The target is a DUF4298 domain-containing protein from Aerococcus.

Target sequence: MPAIERIQEMESHLKEIQSFFEDFDQDLAKFEAIKPQLEALEAYYGSEEWFDDFDAYEAGGMPEDLTYQVLSEDGVYDCLVDKHRIALALLDLARDLLA

Starting minibinder: SRRMRRVYFLLSDFFKALQAGDAESAAENLEEIAEALEPDYPELAAEIRRVARIIRTSDDEGEIEDESFDVMRDIIKVMIEEAQ

Predicted structure:
Amino acid sequence: MPAIERIQEMESHLKEIQSFFEDFDQDLAKFEAIKPQLEALEAYYGSEEWFDDFDAYEAGGMPEDLTYQVLSEDGVYDCLVDKHRIALALLDLARDLLA
Amino acid sequence: SRRMRRVYFLLSDFFKALQAGDAESAAENLEEIAEALEPDYPELAAEIRRVARIIRTSDDEGEIEDESFDVMRDIIKVMIEEAQ
């Protein structure tokens, strides 16, 4: 029956979309919660303290059993660019959805 | 790179100035970005300077918003390319 098949297909779409929005709301909340960490990382990267720590790391005085990607040449920059990429994708999607 | 780190924070300051309605500061940040990018991206640098002039001279807030958004996208595309 064509009408029943159409109704079942649309009901399936509705349920999948509702489930996606519920999960997406949770991911948006996680993103909002991590914003203070992003701000702290950005502030550190733009500070004189980052350069001081970078110089100290290059001088070889830091424990070998720790991770220092935050002091690599491009580690923080790459992360902050990922944030920009995600922000642009969200802006583009929002424009499409509200048009 | 140190250049791209500088571009990142100049773009951040541009948006803060634009949101505050400080057209002169917003335009100055764009001009610094253009200067930093010009050696490798001269056509983008020219576009950035064009938008800086629009920000200083236009009475059309819609024009300023549209041009600022478009140039922001192009600057961020360069940041993404340079991150690889």
């Amino acid at each position: 029956m064509p009408a029943i098949e159409r109704i079942q297909e649309m009901e399936s779409h509705l349920k999948e979309i509702q489930s996606f929005f519920e999960d997406f709301d949770q991911d948006l909340a996680k993103f909002e919660a991590i914003k203070p960490q992003l701000e702290a990382l950005e502030a550190y990267y733009g500070s004189e303290e980052w350069f001081d720590d970078f110089d100290a790391y290059e001088a070889g005085g830091m424990p070998e059993d720790l991770t220092y990607q935050v002091l690599s040449e491009d580690g923080v920059y790459d992360c902050l660019v990922d944030k920009h990429r995600i922000a642009l994708a969200l802006l583009d999607l929002a424009r499409d959805l509200l048009a | 790179s140190r250049r791209m780190r500088r571009v990142y924070f100049l773009l951040s300051d541009f948006f803060k100035a634009l949101q505050a309605g400080d057209a002169e500061s917003a335009a100055e940040n764009l001009e610094e970005i253009a200067e930093a990018l010009e050696p490798d991206y001269p056509e983008l640098a020219a576009e950035i300077r064009r938008v800086a002039r629009i920000i200083r001279t236009s009475d059309d807030e819609g024009e300023i918003e549209d041009e600022s958004f478009d140039v922001m996208r192009d600057i961020i595309k360069v940041m993404i390319e340079e991150a690889q």

Every verdict on binding here comes from scoring the interface of a predicted structure, so neither structures nor outcomes are measured.

## Design 1: E82N

E82N gives a better predicted binder and becomes the baseline. Both side chains, near the end of binder helix 4, only graze target Y77, but neighbouring binder A83 now rests against target V81. Shedding a negative charge near an acidic stretch of the target may also help.

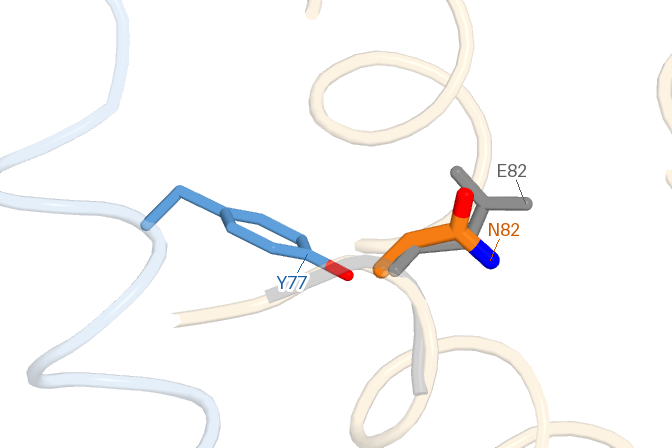
E82N beside target Y77, with the old side chain gray, the new one orange and the target's residues blue. The close-ups each come from a single predicted structure, whose polar contacts are dashed; the text counts only contacts that most of the models share.

## Design 2: Y8L+A83W

Y8L+A83W is inferior by the score. On binder helix 1, Y8 hydrogen-bonds to target E42 and K83 and lies against L80 and H84; leucine, with no hydroxyl, merely contacts Y45 and L80. In the binder's tail, W83 trades target V81 for D74. Other contacts shift too, with both binder termini losing hydrogen bonds, so neither replacement can be blamed alone.

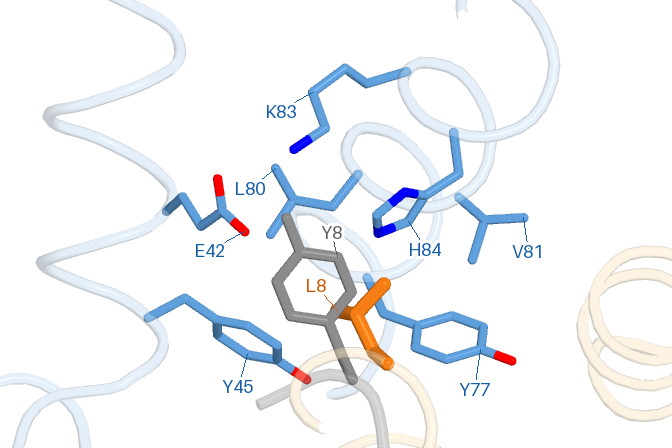
Y8L among target E42, Y45, L80, K83 and H84.

## Design 3: S12N+V71I

S12N+V71I is superior by the score, and both replacements carry forward. On helix 1, binder S12 has no stable partner, whereas the longer asparagine hydrogen-bonds to target E42. Binder position 71, on helix 4, makes no lasting target contact either way. The new bond is the likelier explanation, though it is not tested separately.

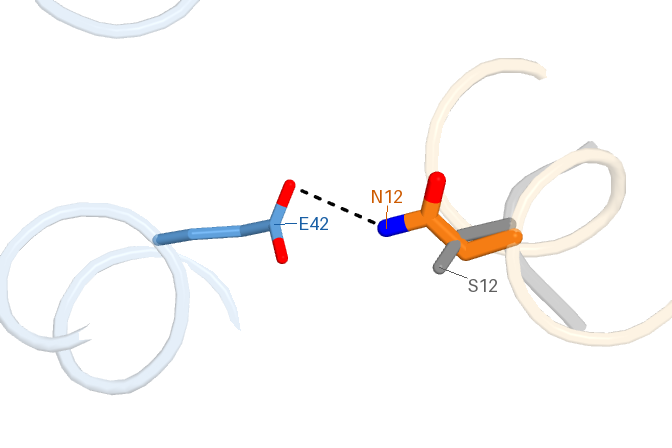
S12N beside target E42.

## Design 4: N82E

The reversion N82E makes a poorer predicted binder. Either residue just brushes target Y77, so the contacts do not explain it, but the result agrees with design 1 in disfavoring glutamate here.

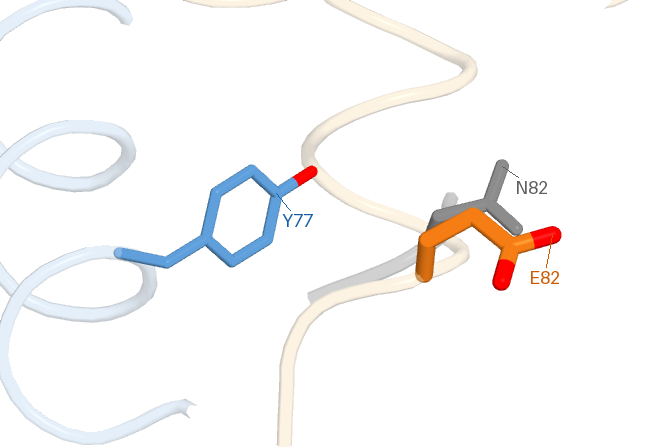
N82E beside target Y77.

## Design 5: M4E

With M4E, the design is far inferior by the score. Binder M4, on helix 1, lays its nonpolar side chain against target Y77; with glutamate, the binder cannot be placed reliably. Burying a carboxylate against that ring is probably costly.

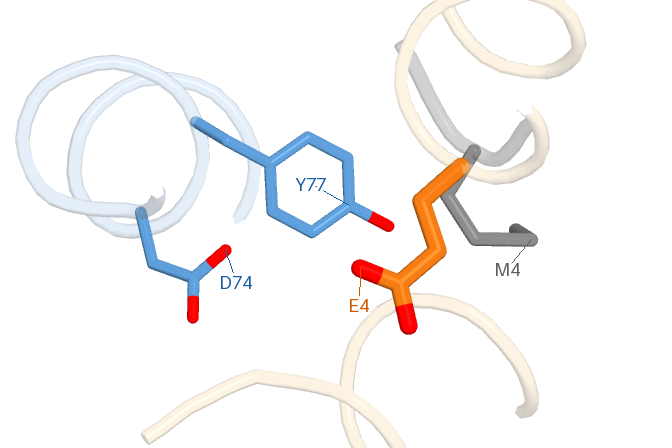
M4E near target D74 and Y77.

## Design 6: Y8S+F9R

Y8S+F9R is a much poorer predicted binder. In the baseline, binder F9 covers target E42, Y45 and G46, next to the hydrogen-bonded binder Y8. No dependable arrangement emerges for the new pair, presumably because a small serine and a charged arginine cannot stand in for two rings.

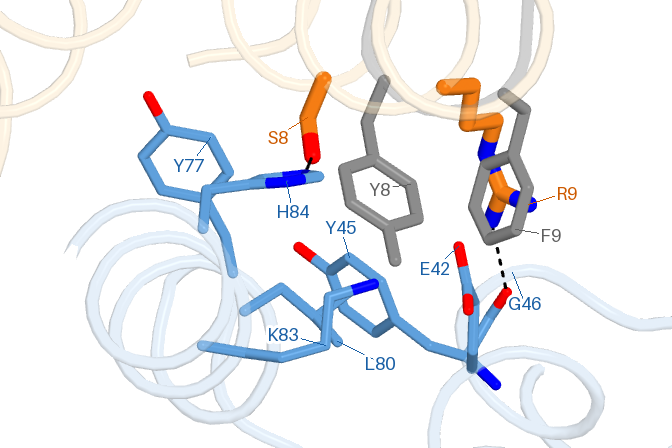
Y8S+F9R with target E42, Y45, G46, L80, K83 and H84.

## Design 7: N82D+Q84K

By the score, N82D+Q84K is inferior to the baseline. Binder position 82 still only skims target Y77, while the terminal lysine loses the backbone hydrogen bond that binder Q84 makes to target D78. Either that loss or the return of an acid at 82 could be responsible.

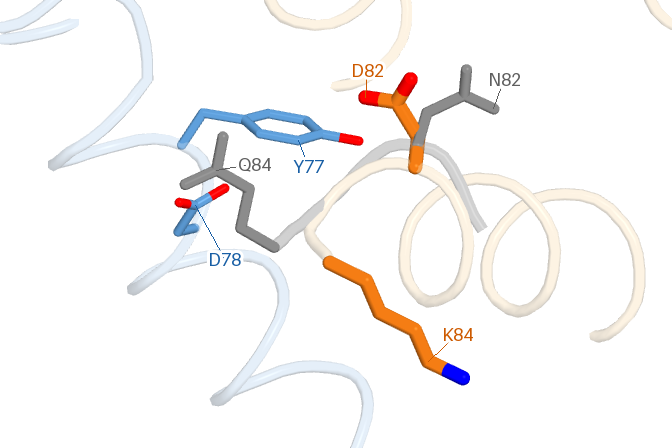
N82D+Q84K near target Y77 and D78.

## Design 8: Q84R

Q84R is about level by the score and is not kept. Arginine preserves the backbone hydrogen bond to target D78, suggesting that a positive side chain is tolerable at the binder's end.

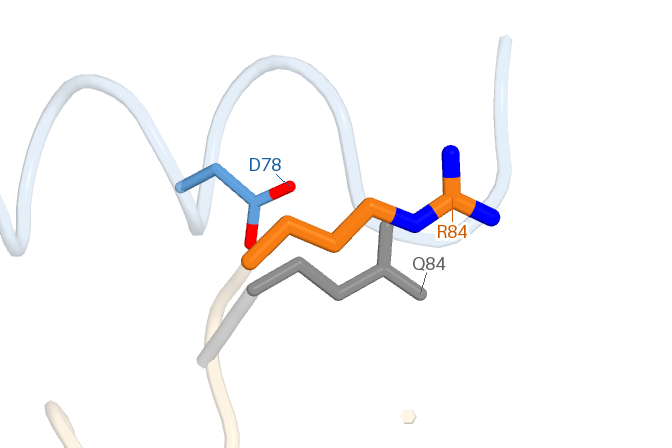
Q84R beside target D78.

## Design 9: R5M+Y8Q+M79L

R5M+Y8Q+M79L yields a far poorer predicted binder, with no trustworthy placement. In the baseline, binder R5 on helix 1 lies along target Y45 and F51 and hydrogen-bonds to the Y45 backbone, which a methionine side chain cannot do. Binder M79, on helix 4, contacts target V81. With the binder's Y8 ring also gone, the causes cannot be separated.

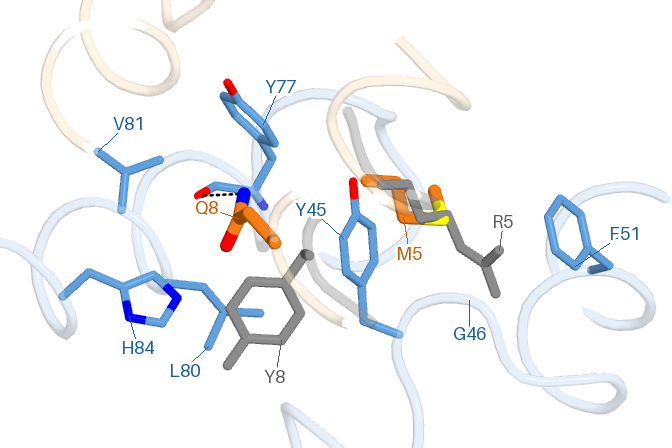
R5M+Y8Q with target Y45, F51, L80 and H84.

## Design 10: M79S+Q84H

M79S+Q84H comes out inferior by the score. Binder S79 retains the backbone hydrogen bond to target Y77 and the contact with V81, while the histidine keeps the bond to target D78 and adds packing there. The contacts offer no clear explanation, though serine may simply bury less surface.

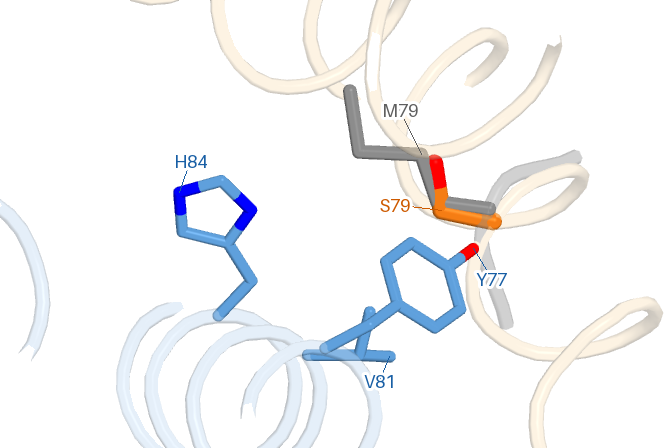
M79S among target Y77, V81 and H84.

## Design 11: Y8E+F9L

Y8E+F9L is far inferior by the score. The binder again loses both helix 1 rings, and its position becomes uncertain. Glutamate would put an acid beside target E42, where tyrosine offers a hydrogen bond, and leucine may cover target Y45 and G46 less well.

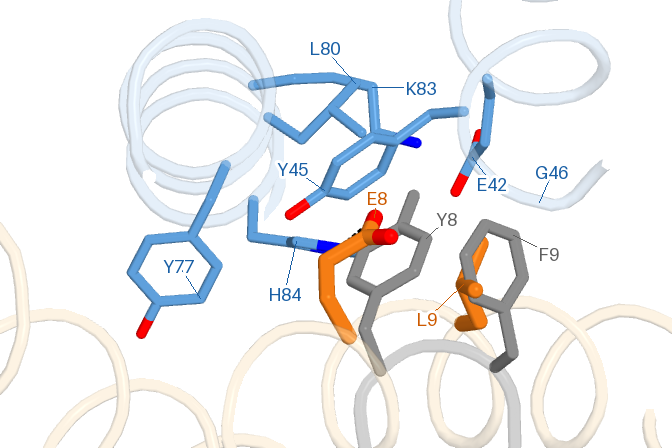
Y8E+F9L with target E42, Y45, G46, L80, K83 and H84.

## Design 12: F9M+N12R+F69L

Together, F9M+N12R+F69L make a much poorer predicted binder. Binder R12 turns the hydrogen bond with target E42 into a salt bridge, but binder M9 loses its contact with that residue. On helix 4, F69 sits against target L91, whereas leucine hardly reaches L91 or R95. The lost packing may outweigh the new charge pair.

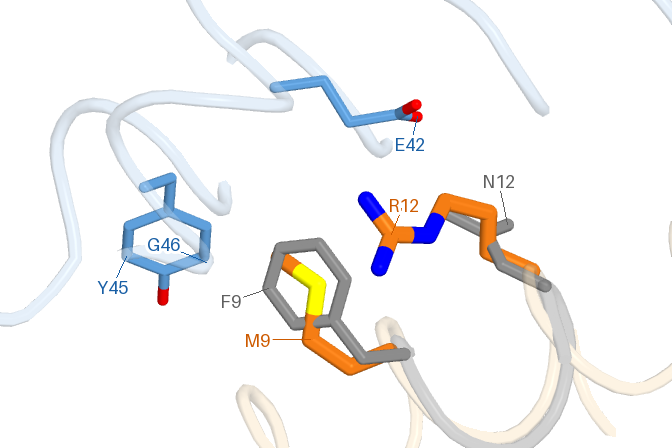
F9M+N12R near target E42, Y45 and G46.

## Design 13: R2M+Y8R+I76H

By the score, R2M+Y8R+I76H is greatly inferior. In the baseline, binder R2 on helix 1 leans on target F51, and binder I76 on helix 4 fits against target H84 and L88. The new complex is too uncertain to read, but polar groups at the well-packed binder positions 8 and 76 are plausible liabilities.

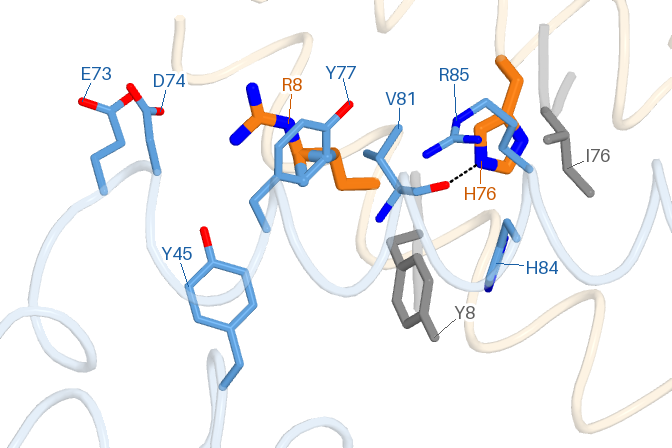
Y8R+I76H with target Y45, Y77, V81, H84 and R85.

## Design 14: R5Q+M72F+A83L

R5Q+M72F+A83L is a far poorer predicted binder and finds no convincing fit. Glutamine shortens the side chain that spans target Y45 and F51. The other replacements add bulk where binder M72 grazes target L88 and binder A83 meets target Y77 and V81. Any of them could contribute.

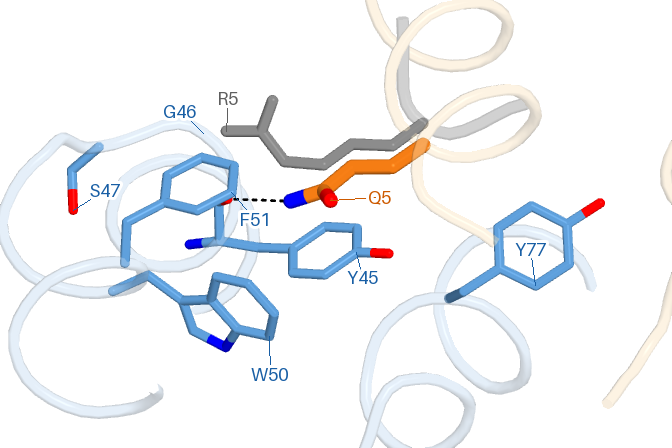
R5Q near target Y45, G46 and F51.

## Design 15: R73I+M79K

R73I+M79K proves far inferior by the score, leaving the binding geometry unresolved. Isoleucine cannot form the salt bridge from binder R73, on helix 4, to target D92. Lysine brings a positive charge to the site by target V81, which may suit it poorly.

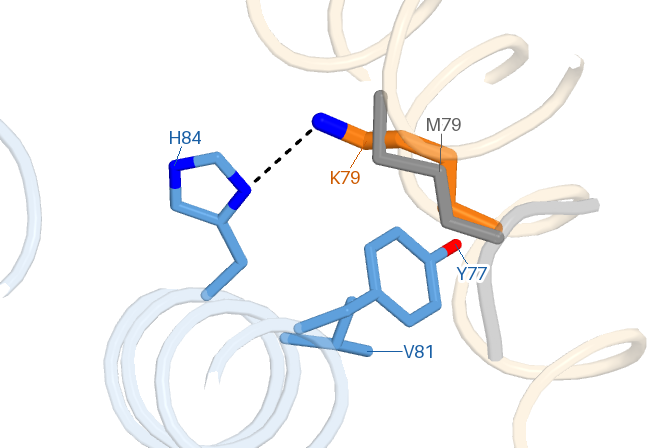
M79K among target Y77, V81 and H84.

## Design 16: F69E+M79E+Q84H

F69E+M79E+Q84H is a much better predicted binder and becomes the baseline. Binder E69 exchanges packing against target L91 for a salt bridge with R95. Binder E79 keeps the contacts with target Y77 and V81 and adds a hydrogen bond to target H84. The binder's own H84 holds its backbone bond to target D78, lies against D78 and D82, and hydrogen-bonds to D82. Binder R73 also gains contact with target L88.

These polar pairings plausibly explain the gain. Q84H also appears in the inferior design 10, so it does not ensure improvement by itself.

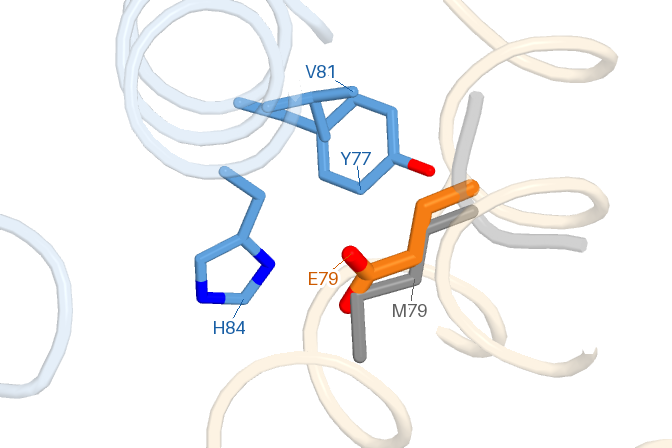
M79E among target Y77, V81 and H84.

## Design 17: R73Y+I76Y

Against the new baseline, R73Y+I76Y is far inferior by the score. Binder Y73 contacts target L88 and L91 but forfeits the D92 salt bridge, while binder Y76 keeps isoleucine's partners. Over on helix 1, R5 loses its hydrogen bond to target Y45 and its contact with F51, and binder F9 leaves target E42. The bulky rings may be shifting the whole binder.

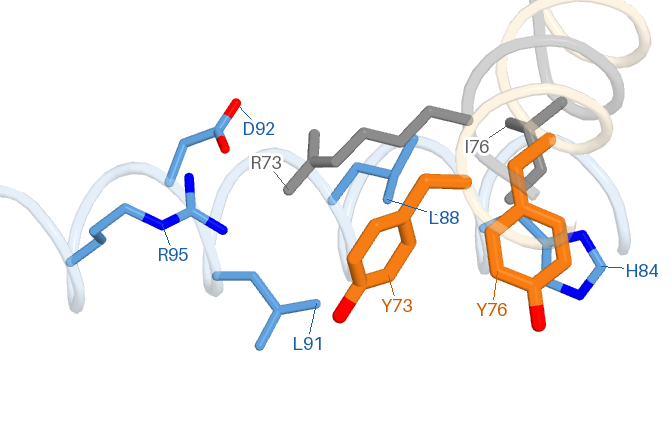
R73Y+I76Y with target H84, L88, L91, D92 and R95.

## Design 18: Y8H+E69G

Y8H+E69G produces a much poorer predicted binder. Histidine retains the hydrogen bond to target E42 and the packing with L80 and H84, but loses the bond to K83. Glycine removes the salt bridge to target R95 and may loosen helix 4, where binder I80 also parts from target V81.

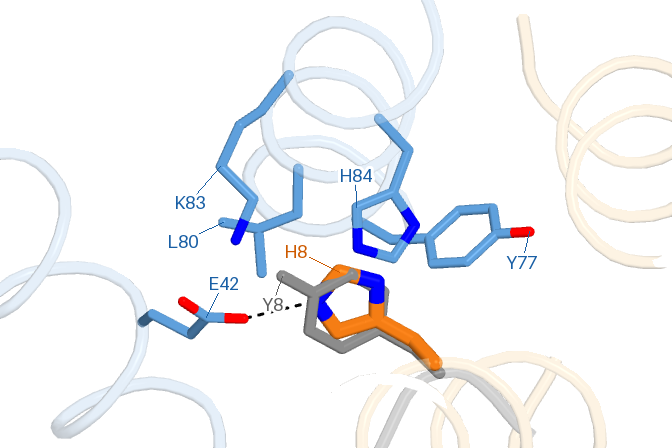
Y8H among target E42, L80, K83 and H84.

## Design 19: E79L

E79L is inferior by the score, so glutamate stays. Leucine keeps the backbone bond to target Y77 and nestles against Y77 and V81, but cannot hydrogen-bond to target H84. This single replacement suggests that the polar contact is worth more than the extra nonpolar one.

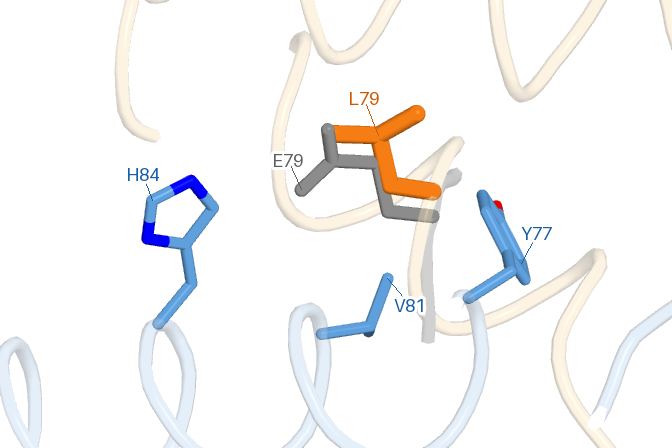
E79L among target Y77, V81 and H84.

## What the predictions favor

The best overall is design 16, a far better predicted binder than the start, carrying S12N+F69E+V71I+M79E+E82N+Q84H.

Final sequence: SRRMRRVYFLLNDFFKALQAGDAESAAENLEEIAEALEPDYPELAAEIRRVARIIRTSDDEGEIEDESEDIMRDIIKVEIENAH

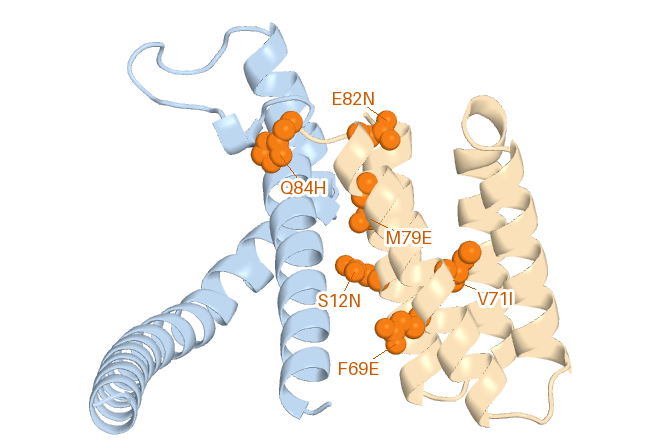
The final complex, with the target pale blue, the binder pale orange and side chains that differ from the start as orange spheres.

On binder helix 1, the predictions favor nonpolar M4 against target Y77, R5 reaching target Y45 and F51, and aromatic residues at 8 and 9. Tyrosine seems well suited to position 8 because it packs while hydrogen-bonding to both target E42 and K83. Binder N12 gives that glutamate another partner.

On helix 4, they favor aliphatic I76 and I80 among matched polar groups: binder E69 for target R95, binder R73 for target D92, and binder E79 for target H84. At the binder's end, the preferred combination is neutral N82, small A83 and a histidine engaging target D78 and D82.

The predictions argue against acids at binder positions 4 and 82, removing the helix 1 rings, breaking the salt bridges, and placing bulky rings at 73 and 76. Only positions 4, 79, 82 and 84 are varied alone, so the other preferences are inferred from contacts and combined replacements.